The target was an acyl-CoA-binding protein homolog from Opiinae: MSLDQDFLKAAESVRNLAKRLLEVDALEFYALYKQATFGDINIERSSAKDHPAKAKWDQWNKKKGMSKDDAKKAYISFVNSTLPKYK

The starting binder was a nanobody (VHH): QVQLVESGGGLVQAGDSLRLSCAASGRTSSLKAMGWFRQAPGKERERVASIYIFLDITDYADSVKGRFTISRDNAKRTLYLQMNTLKPEDTAVYYCAAASGEDYTYWGQGTQVTVSS

Predicted structure:
Amino acid sequence: MSLDQDFLKAAESVRNLAKRLLEVDALEFYALYKQATFGDINIERSSAKDHPAKAKWDQWNKKKGMSKDDAKKAYISFVNSTLPKYK
Amino acid sequence: QVQLVESGGGLVQAGDSLRLSCAASGRTSSLKAMGWFRQAPGKERERVASIYIFLDITDYADSVKGRFTISRDNAKRTLYLQMNTLKPEDTAVYYCAAASGEDYTYWGQGTQVTVSS
Repeated sequence: MSLDQDFLKAAESVRNLAKRLLEVDALEFYALYKQATFGDINIERSSAKDHPAKAKWDQWNKKKGMSKDDAKKAYISFVNSTLPKYK
Repeated sequence: QVQLVESGGGLVQAGDSLRLSCAASGRTSSLKAMGWFRQAPGKERERVASIYIFLDITDYADSVKGRFTISRDNAKRTLYLQMNTLKPEDTAVYYCAAASGEDYTYWGQGTQVTVSS
């Protein structure tokens, strides 16, 4: 199965858990997803108006420099390591 | 501590489009999810669409996929539901809802959408 197909399947697993995720895990999934799809963060932190937006900005910024493909691999790995704690 | 006010409901004909808005105020920084729910007479309330704020992903009921789009304007703290190709079966009271935890605990008063054939 291709990396892109594995990534999309992993993202569907996260969607199924969305309302149960702890904020720290949700932020990591968000950041890796954004890095995998858009690459490095391209918005100013000052545009983030509230806590969720600031937290998302900070987490995505930590992924700066990671290639899109490496971010897809990291996303899949994080899904596999994280799903068991939500059973 | 969170107030939700819906607007944009009304009477339209089948095939028309309608855009619902939900203004959020108060302690909105604690919200983890927002969504649109609807309840037709004699039916249970059903989820129409959700957005998960920290994940920045959306989810839809099968009956509205491809026709409805949920979106959020961060600057205005407003949730939208764009409803295209409306059907008489979409007739319901539509509620904006928000969650700071696993359950939706903040609810608007609802806005009526009526779709005539």

The site was mostly helical, with nonpolar target residues such as V14, A18, L21, A26, L27 and P52 lying among charged ones such as R15, K19, E23 and K56. The nanobody met it chiefly through CDR2, with further contacts from framework R72 to target D50 and from CDR3 E102 to target R20. Numbering is sequential along each chain and follows no antibody scheme.

Nothing was measured experimentally; all structures and binding effects were computational predictions. Each mutant was made from the best design so far, called the parent.

## Mutant 1: I53Q, F54M and D56I

Binder I53 touched target P52 and made a backbone hydrogen bond to K56. Binder F54 lay against target E23, L27, H51 and P52, and binder D56 against target Y30. With these mutations introduced, binding was predicted to weaken greatly. No reliable pose emerged, and the loss could not be assigned to any one of the three.

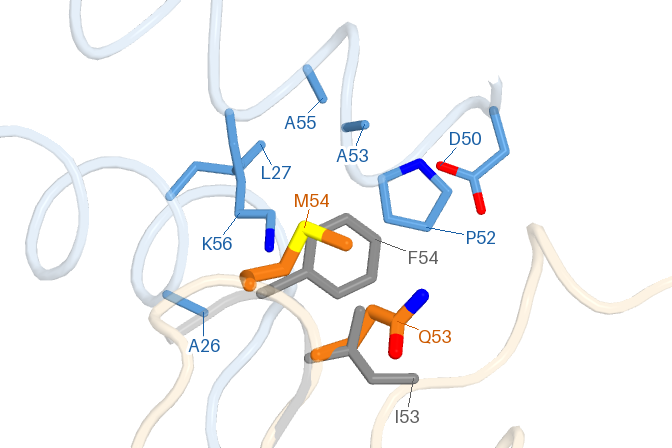
Binder F54M and I53Q, overlaid on the parent's pose near target L27, P52 and K56, with old side chains gray, new ones orange and target residues blue. Throughout, dashed lines are the polar contacts of just the one model drawn; the text counts only contacts that most of the models share.

## Mutant 2: F54I

Binder F54 rested its ring on target E23, L27, H51 and P52. Once the binder acquired F54I, the modelled complex was more stable, and this mutant became the parent. I54 kept target E23 and L27, gave up H51 and P52, and reached A26. A compact, branched side chain probably fitted the helix surface at A26 and L27 better than a flat ring.

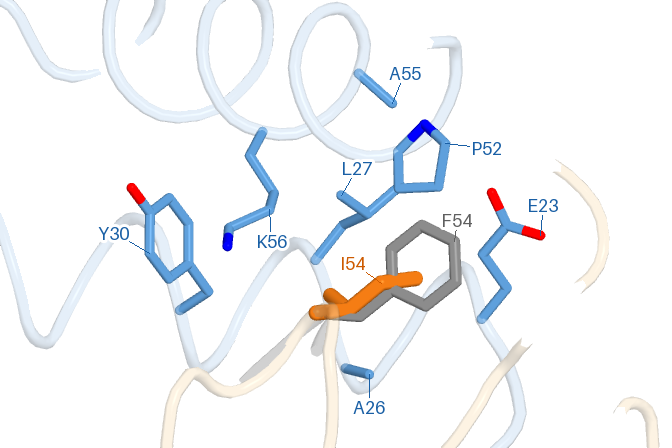
Binder F54I beside target E23, A26, L27 and P52.

## Mutant 3: I54D and T58N

Binder I54 contacted target E23, A26 and L27, while binder T58 made a backbone hydrogen bond to target R15. In simulations, this mutant was predicted to bind far less favorably than the parent and had no dependable pose. A carboxylate would plausibly be unwelcome against nonpolar residues and near acidic E23, although T58N may also have contributed.

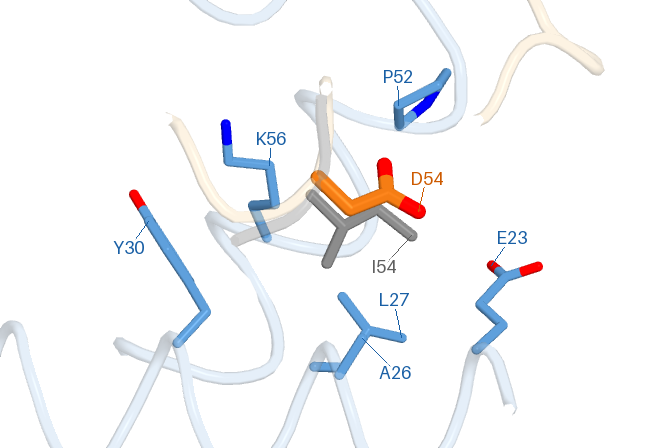
Binder I54D, overlaid on the parent's pose near target E23, A26 and L27.

## Mutant 4: S29F and L55V

Binder S29, in CDR1, grazed target H51 and P52, and binder L55 sat against target V14, A18, L21 and A26. Calculations indicated that the pair favored complex formation, and both were carried forward.

F29 only brushed target P52, and V55 retained just L21 and A26. Nearby, binder I54 exchanged target E23 for P52, binder I57 gained target V14, and binder D59 gained target R15. The shorter valine may have let the loop settle differently, but neither mutation was tested alone.

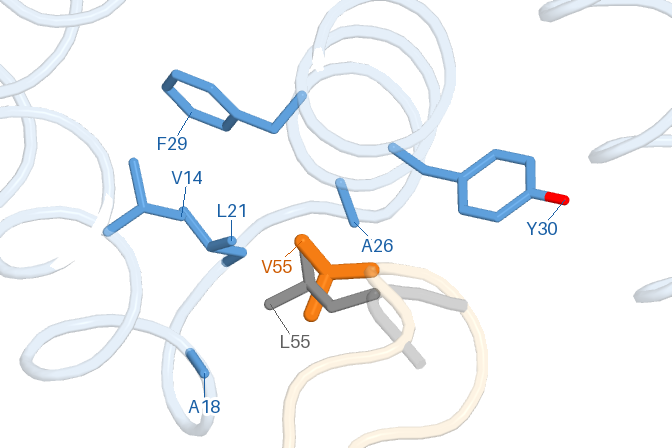
Binder L55V among target V14, A18, L21 and A26.

## Mutant 5: I53F

In this parent, binder I53 held the target only through its backbone hydrogen bond to K56. With I53F introduced, predicted binding was much weaker. F53 kept that bond, so the contacts did not explain the loss. The isoleucine side chain may have helped to shape CDR2.

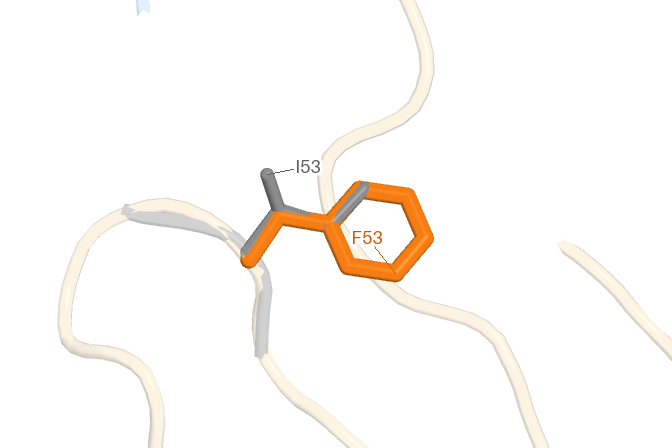
Binder I53F, with no target residue close enough to be drawn.

## Mutant 6: D56N, I57V and D59L

Binder D56 touched target Y30, binder I57 touched target V14 and R15, and binder D59 also touched R15. With all three replaced, the complex was computed to be far less stable, and its pose was uncertain. The mutations removed two negative charges facing a site with several basic residues and shortened a hydrophobic side chain. Any of these could have mattered.

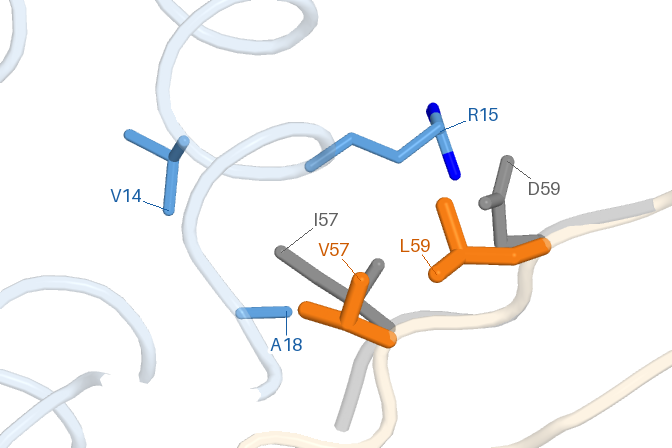
Binder I57V and D59L, overlaid on the parent's pose near target V14, R15 and A18.

## Mutant 7: I57F

Binder I57 lay on target V14 and R15. In simulations, the I57F mutant was predicted to bind less favorably than the parent. Yet F57 kept both contacts and added target A11 and Y33, while salt bridges appeared from binder D56 to target K56 and from binder E102 to target R20. The added contacts did not account for the outcome; a rigid ring may have fitted only at some cost to the loop.

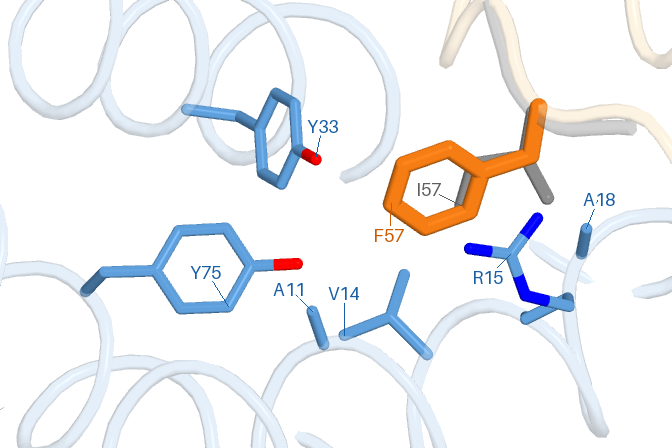
Binder I57F beside target A11, V14, R15 and Y33.

## Mutant 8: D103Q

Binder D103, in CDR3, made only glancing contact with target K19. Calculations indicated that D103Q was roughly neutral toward complex formation, and the parent was retained. Q103 had no persistent target contact, suggesting that this peripheral position contributed little with either side chain.

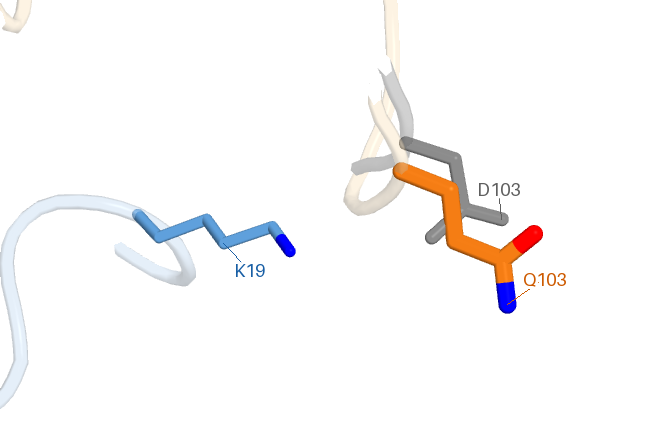
Binder D103Q near target K19.

## Mutant 9: D59N

Binder D59 rested against target R15. With D59N introduced, binding was predicted to weaken sharply, and no pose could be trusted. Asparagine is nearly the same size as aspartate but uncharged, so attraction to the arginine probably mattered, even though the parent showed no salt bridge there. This loss of charge might also have been enough to account for mutant 6.

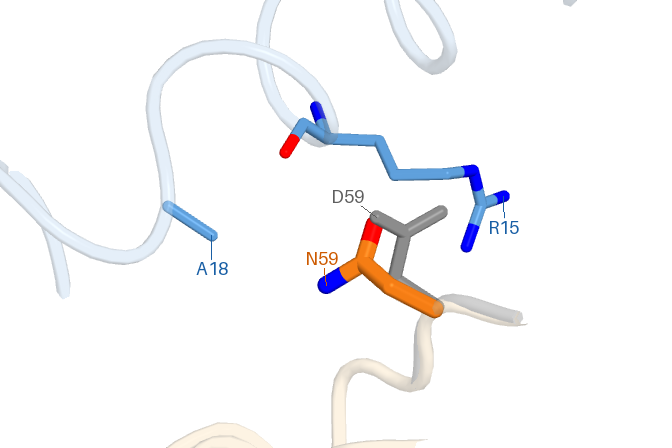
Binder D59N, overlaid on the parent's pose near target R15 and A18.

## Mutant 10: I54P, V55L and S100T

Binder I54 contacted target A26, L27 and P52, and binder V55 contacted target L21 and A26. Binder S100, in CDR3, had no lasting contact. Once the binder acquired these mutations, the modelled complex was much less stable and lacked a convincing pose. Proline, which restricts the backbone, was the likeliest cause, since leucine at 55 had been compatible with a pose earlier. The effects were not separated, however.

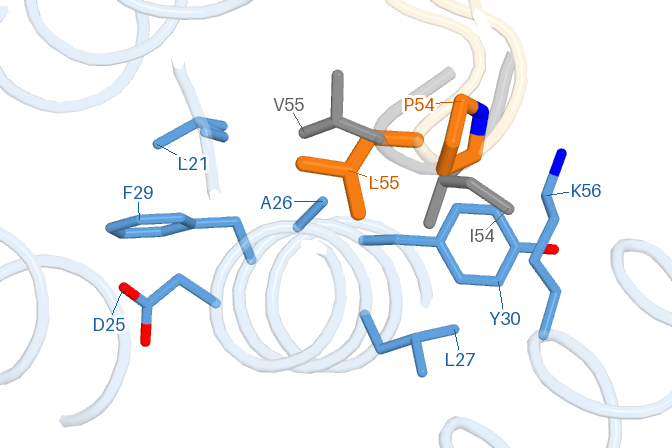
Binder V55L and I54P, overlaid on the parent's pose near target L21, A26, L27 and Y30.

## Mutant 11: T58Y

Binder T58 made a backbone hydrogen bond to target R15. In simulations, the T58Y mutant was predicted to bind far less favorably than the parent, with no well-defined pose. A backbone bond needs no particular side chain, so the bulky ring may instead have crowded its surroundings or displaced the strand.

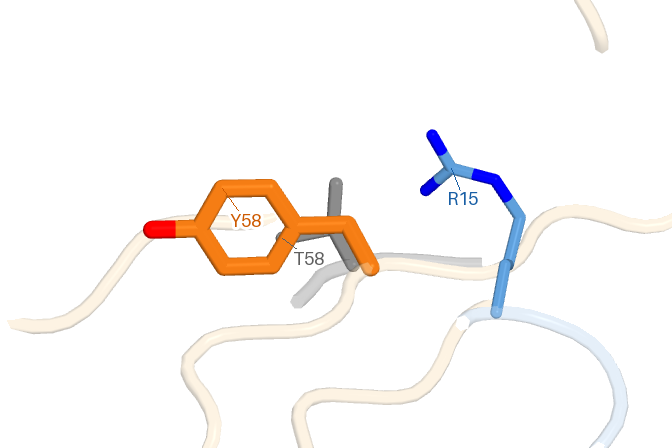
Binder T58Y, overlaid on the parent's pose near target R15.

## Mutant 12: I53T

Binder I53 contributed its backbone hydrogen bond to target K56. Calculations indicated that I53T strongly disfavored complex formation, leaving no reliable pose. Threonine keeps the branching of isoleucine but is smaller and polar. Taken with I53F, this suggested that the loop depended on both the shape and the nonpolar character of isoleucine.

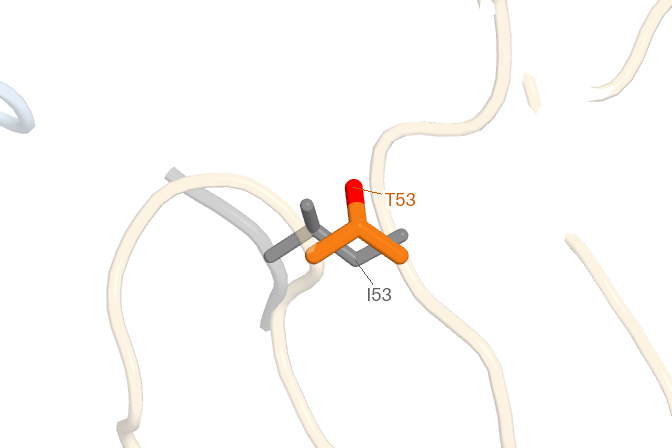
Binder I53T, overlaid on the parent's pose, with no target residue close enough to be drawn.

## Mutant 13: I57D

Binder I57 covered target V14 and part of R15. With I57D introduced, predicted binding fell steeply, and the model found no credible pose. An acid beside an arginine might look attractive, but this position apparently needed nonpolar contact with V14 and perhaps the aliphatic stem of R15.

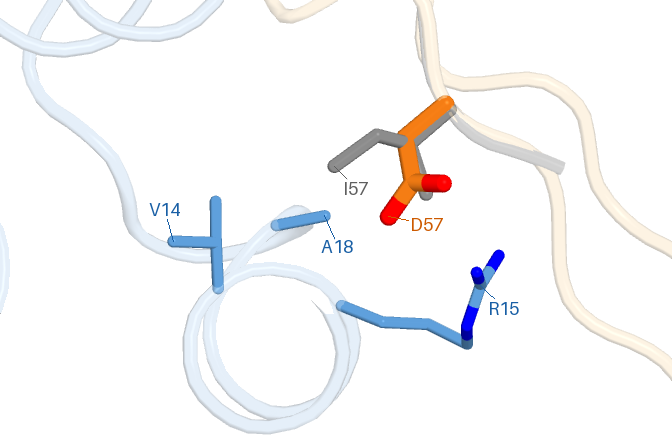
Binder I57D, overlaid on the parent's pose near target V14, R15 and A18.

## Mutant 14: I57M, T58A and E102R

Binder I57 touched target V14 and R15, binder T58 bonded to R15 through its backbone, and binder E102 skimmed target K19. With these mutations, the complex was computed to be more stable, and all three passed into the new parent.

M57 kept target V14 and R15 and extended to A11. Binder A58 only grazed R15, binder R102 lightly touched target K19 and R20, and binder D59 largely drew away from R15. Flexible methionine may have followed the helix surface more easily than phenylalanine had, but the gain belonged to the set as a whole.

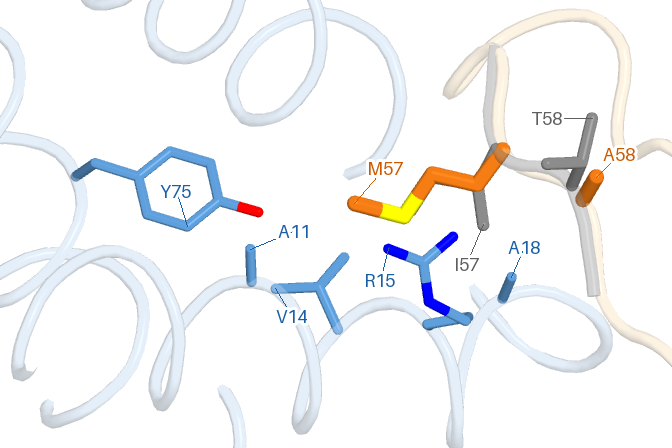
Binder I57M and T58A beside target A11, V14, R15 and A18.

## Mutant 15: D59Y

Binder D59 now made only marginal contact with target R15. In simulations, the D59Y mutant was predicted to bind far less favorably than the parent and gave no trustworthy pose. So slight a contact did not explain the loss. Every replacement at 59 had removed the negative charge, which pointed to a longer-range attraction or a role within the binder.

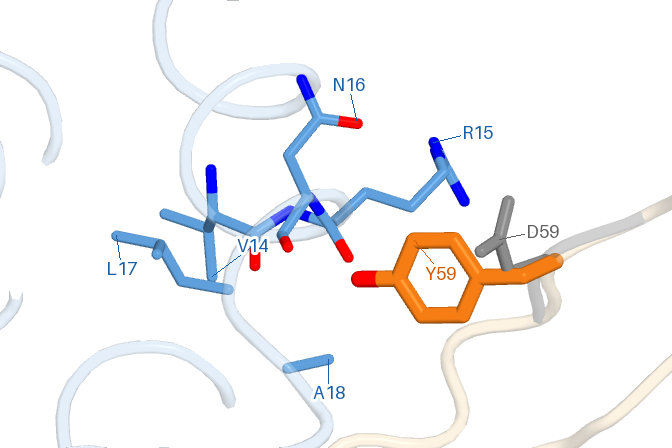
Binder D59Y, overlaid on the parent's pose near target V14, R15 and A18.

## Mutant 16: I54W

Binder I54 sat against target A26, L27 and P52. Calculations indicated that I54W strongly disfavored complex formation. W54 touched target E23, L27, H51 and P52 and hydrogen-bonded to E23. Binder D59 regained target R15, and binder R102 made a backbone hydrogen bond to target K19. However, neither W54 nor V55 now reached target A26. Like the original phenylalanine, the large ring missed that alanine, and its greater bulk may also have lifted V55 away.

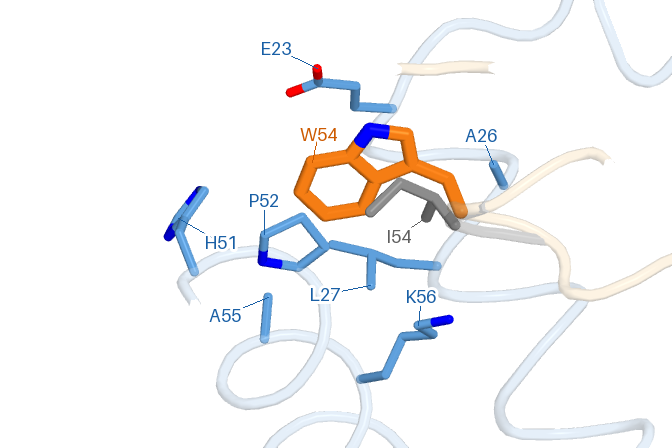
Binder I54W beside target E23, A26, L27, H51 and P52.

## What the predictions favored

The best design was mutant 14, which carried S29F, F54I, L55V, I57M, T58A and E102R: QVQLVESGGGLVQAGDSLRLSCAASGRTFSLKAMGWFRQAPGKERERVASIYIIVDMADYADSVKGRFTISRDNAKRTLYLQMNTLKPEDTAVYYCAAASGRDYTYWGQGTQVTVSS

It was predicted to bind far better than the starting nanobody, with moderate confidence in the modelled interface.

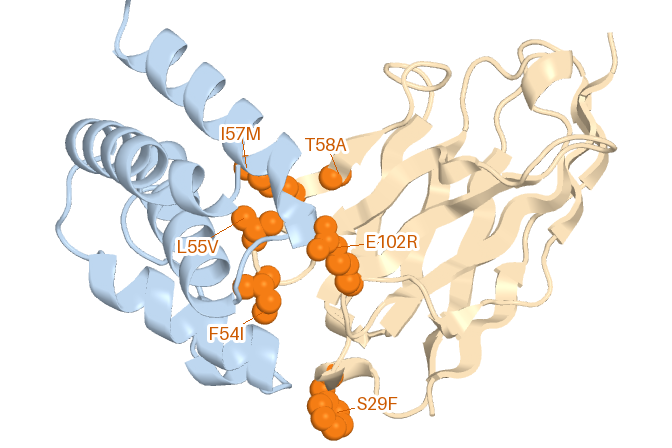
The whole final complex, with the target pale blue, the binder pale orange and the side chains that differ from the start as orange spheres.

CDR2 carried that interface. Binder Y52, never varied, lay on target A18 and K19, and binder D56, never changed alone, lay on target Y30. Around them, the predictions favored aliphatic or flexible nonpolar side chains: isoleucine at 54 against target A26, L27 and P52, valine at 55 against target L21 and A26, and methionine at 57 against target A11, V14 and R15. Only the isoleucine was shown to help on its own.

The predictions also favored keeping binder I53, whose backbone bonded to target K56, and binder D59 near target R15, although neither side chain made much direct contact. A small residue, threonine or alanine, suited binder position 58, while CDR1 and CDR3 stayed peripheral.

The substitutions to avoid were aromatic rings at binder positions 53, 54, 57, 58 and 59, threonine at 53, an acid at 57, and loss of the charge at 59. Aspartate and proline at 54 were suspect, though tested only in combination. Extra contacts from a larger side chain were a poor guide to predicted binding at this site.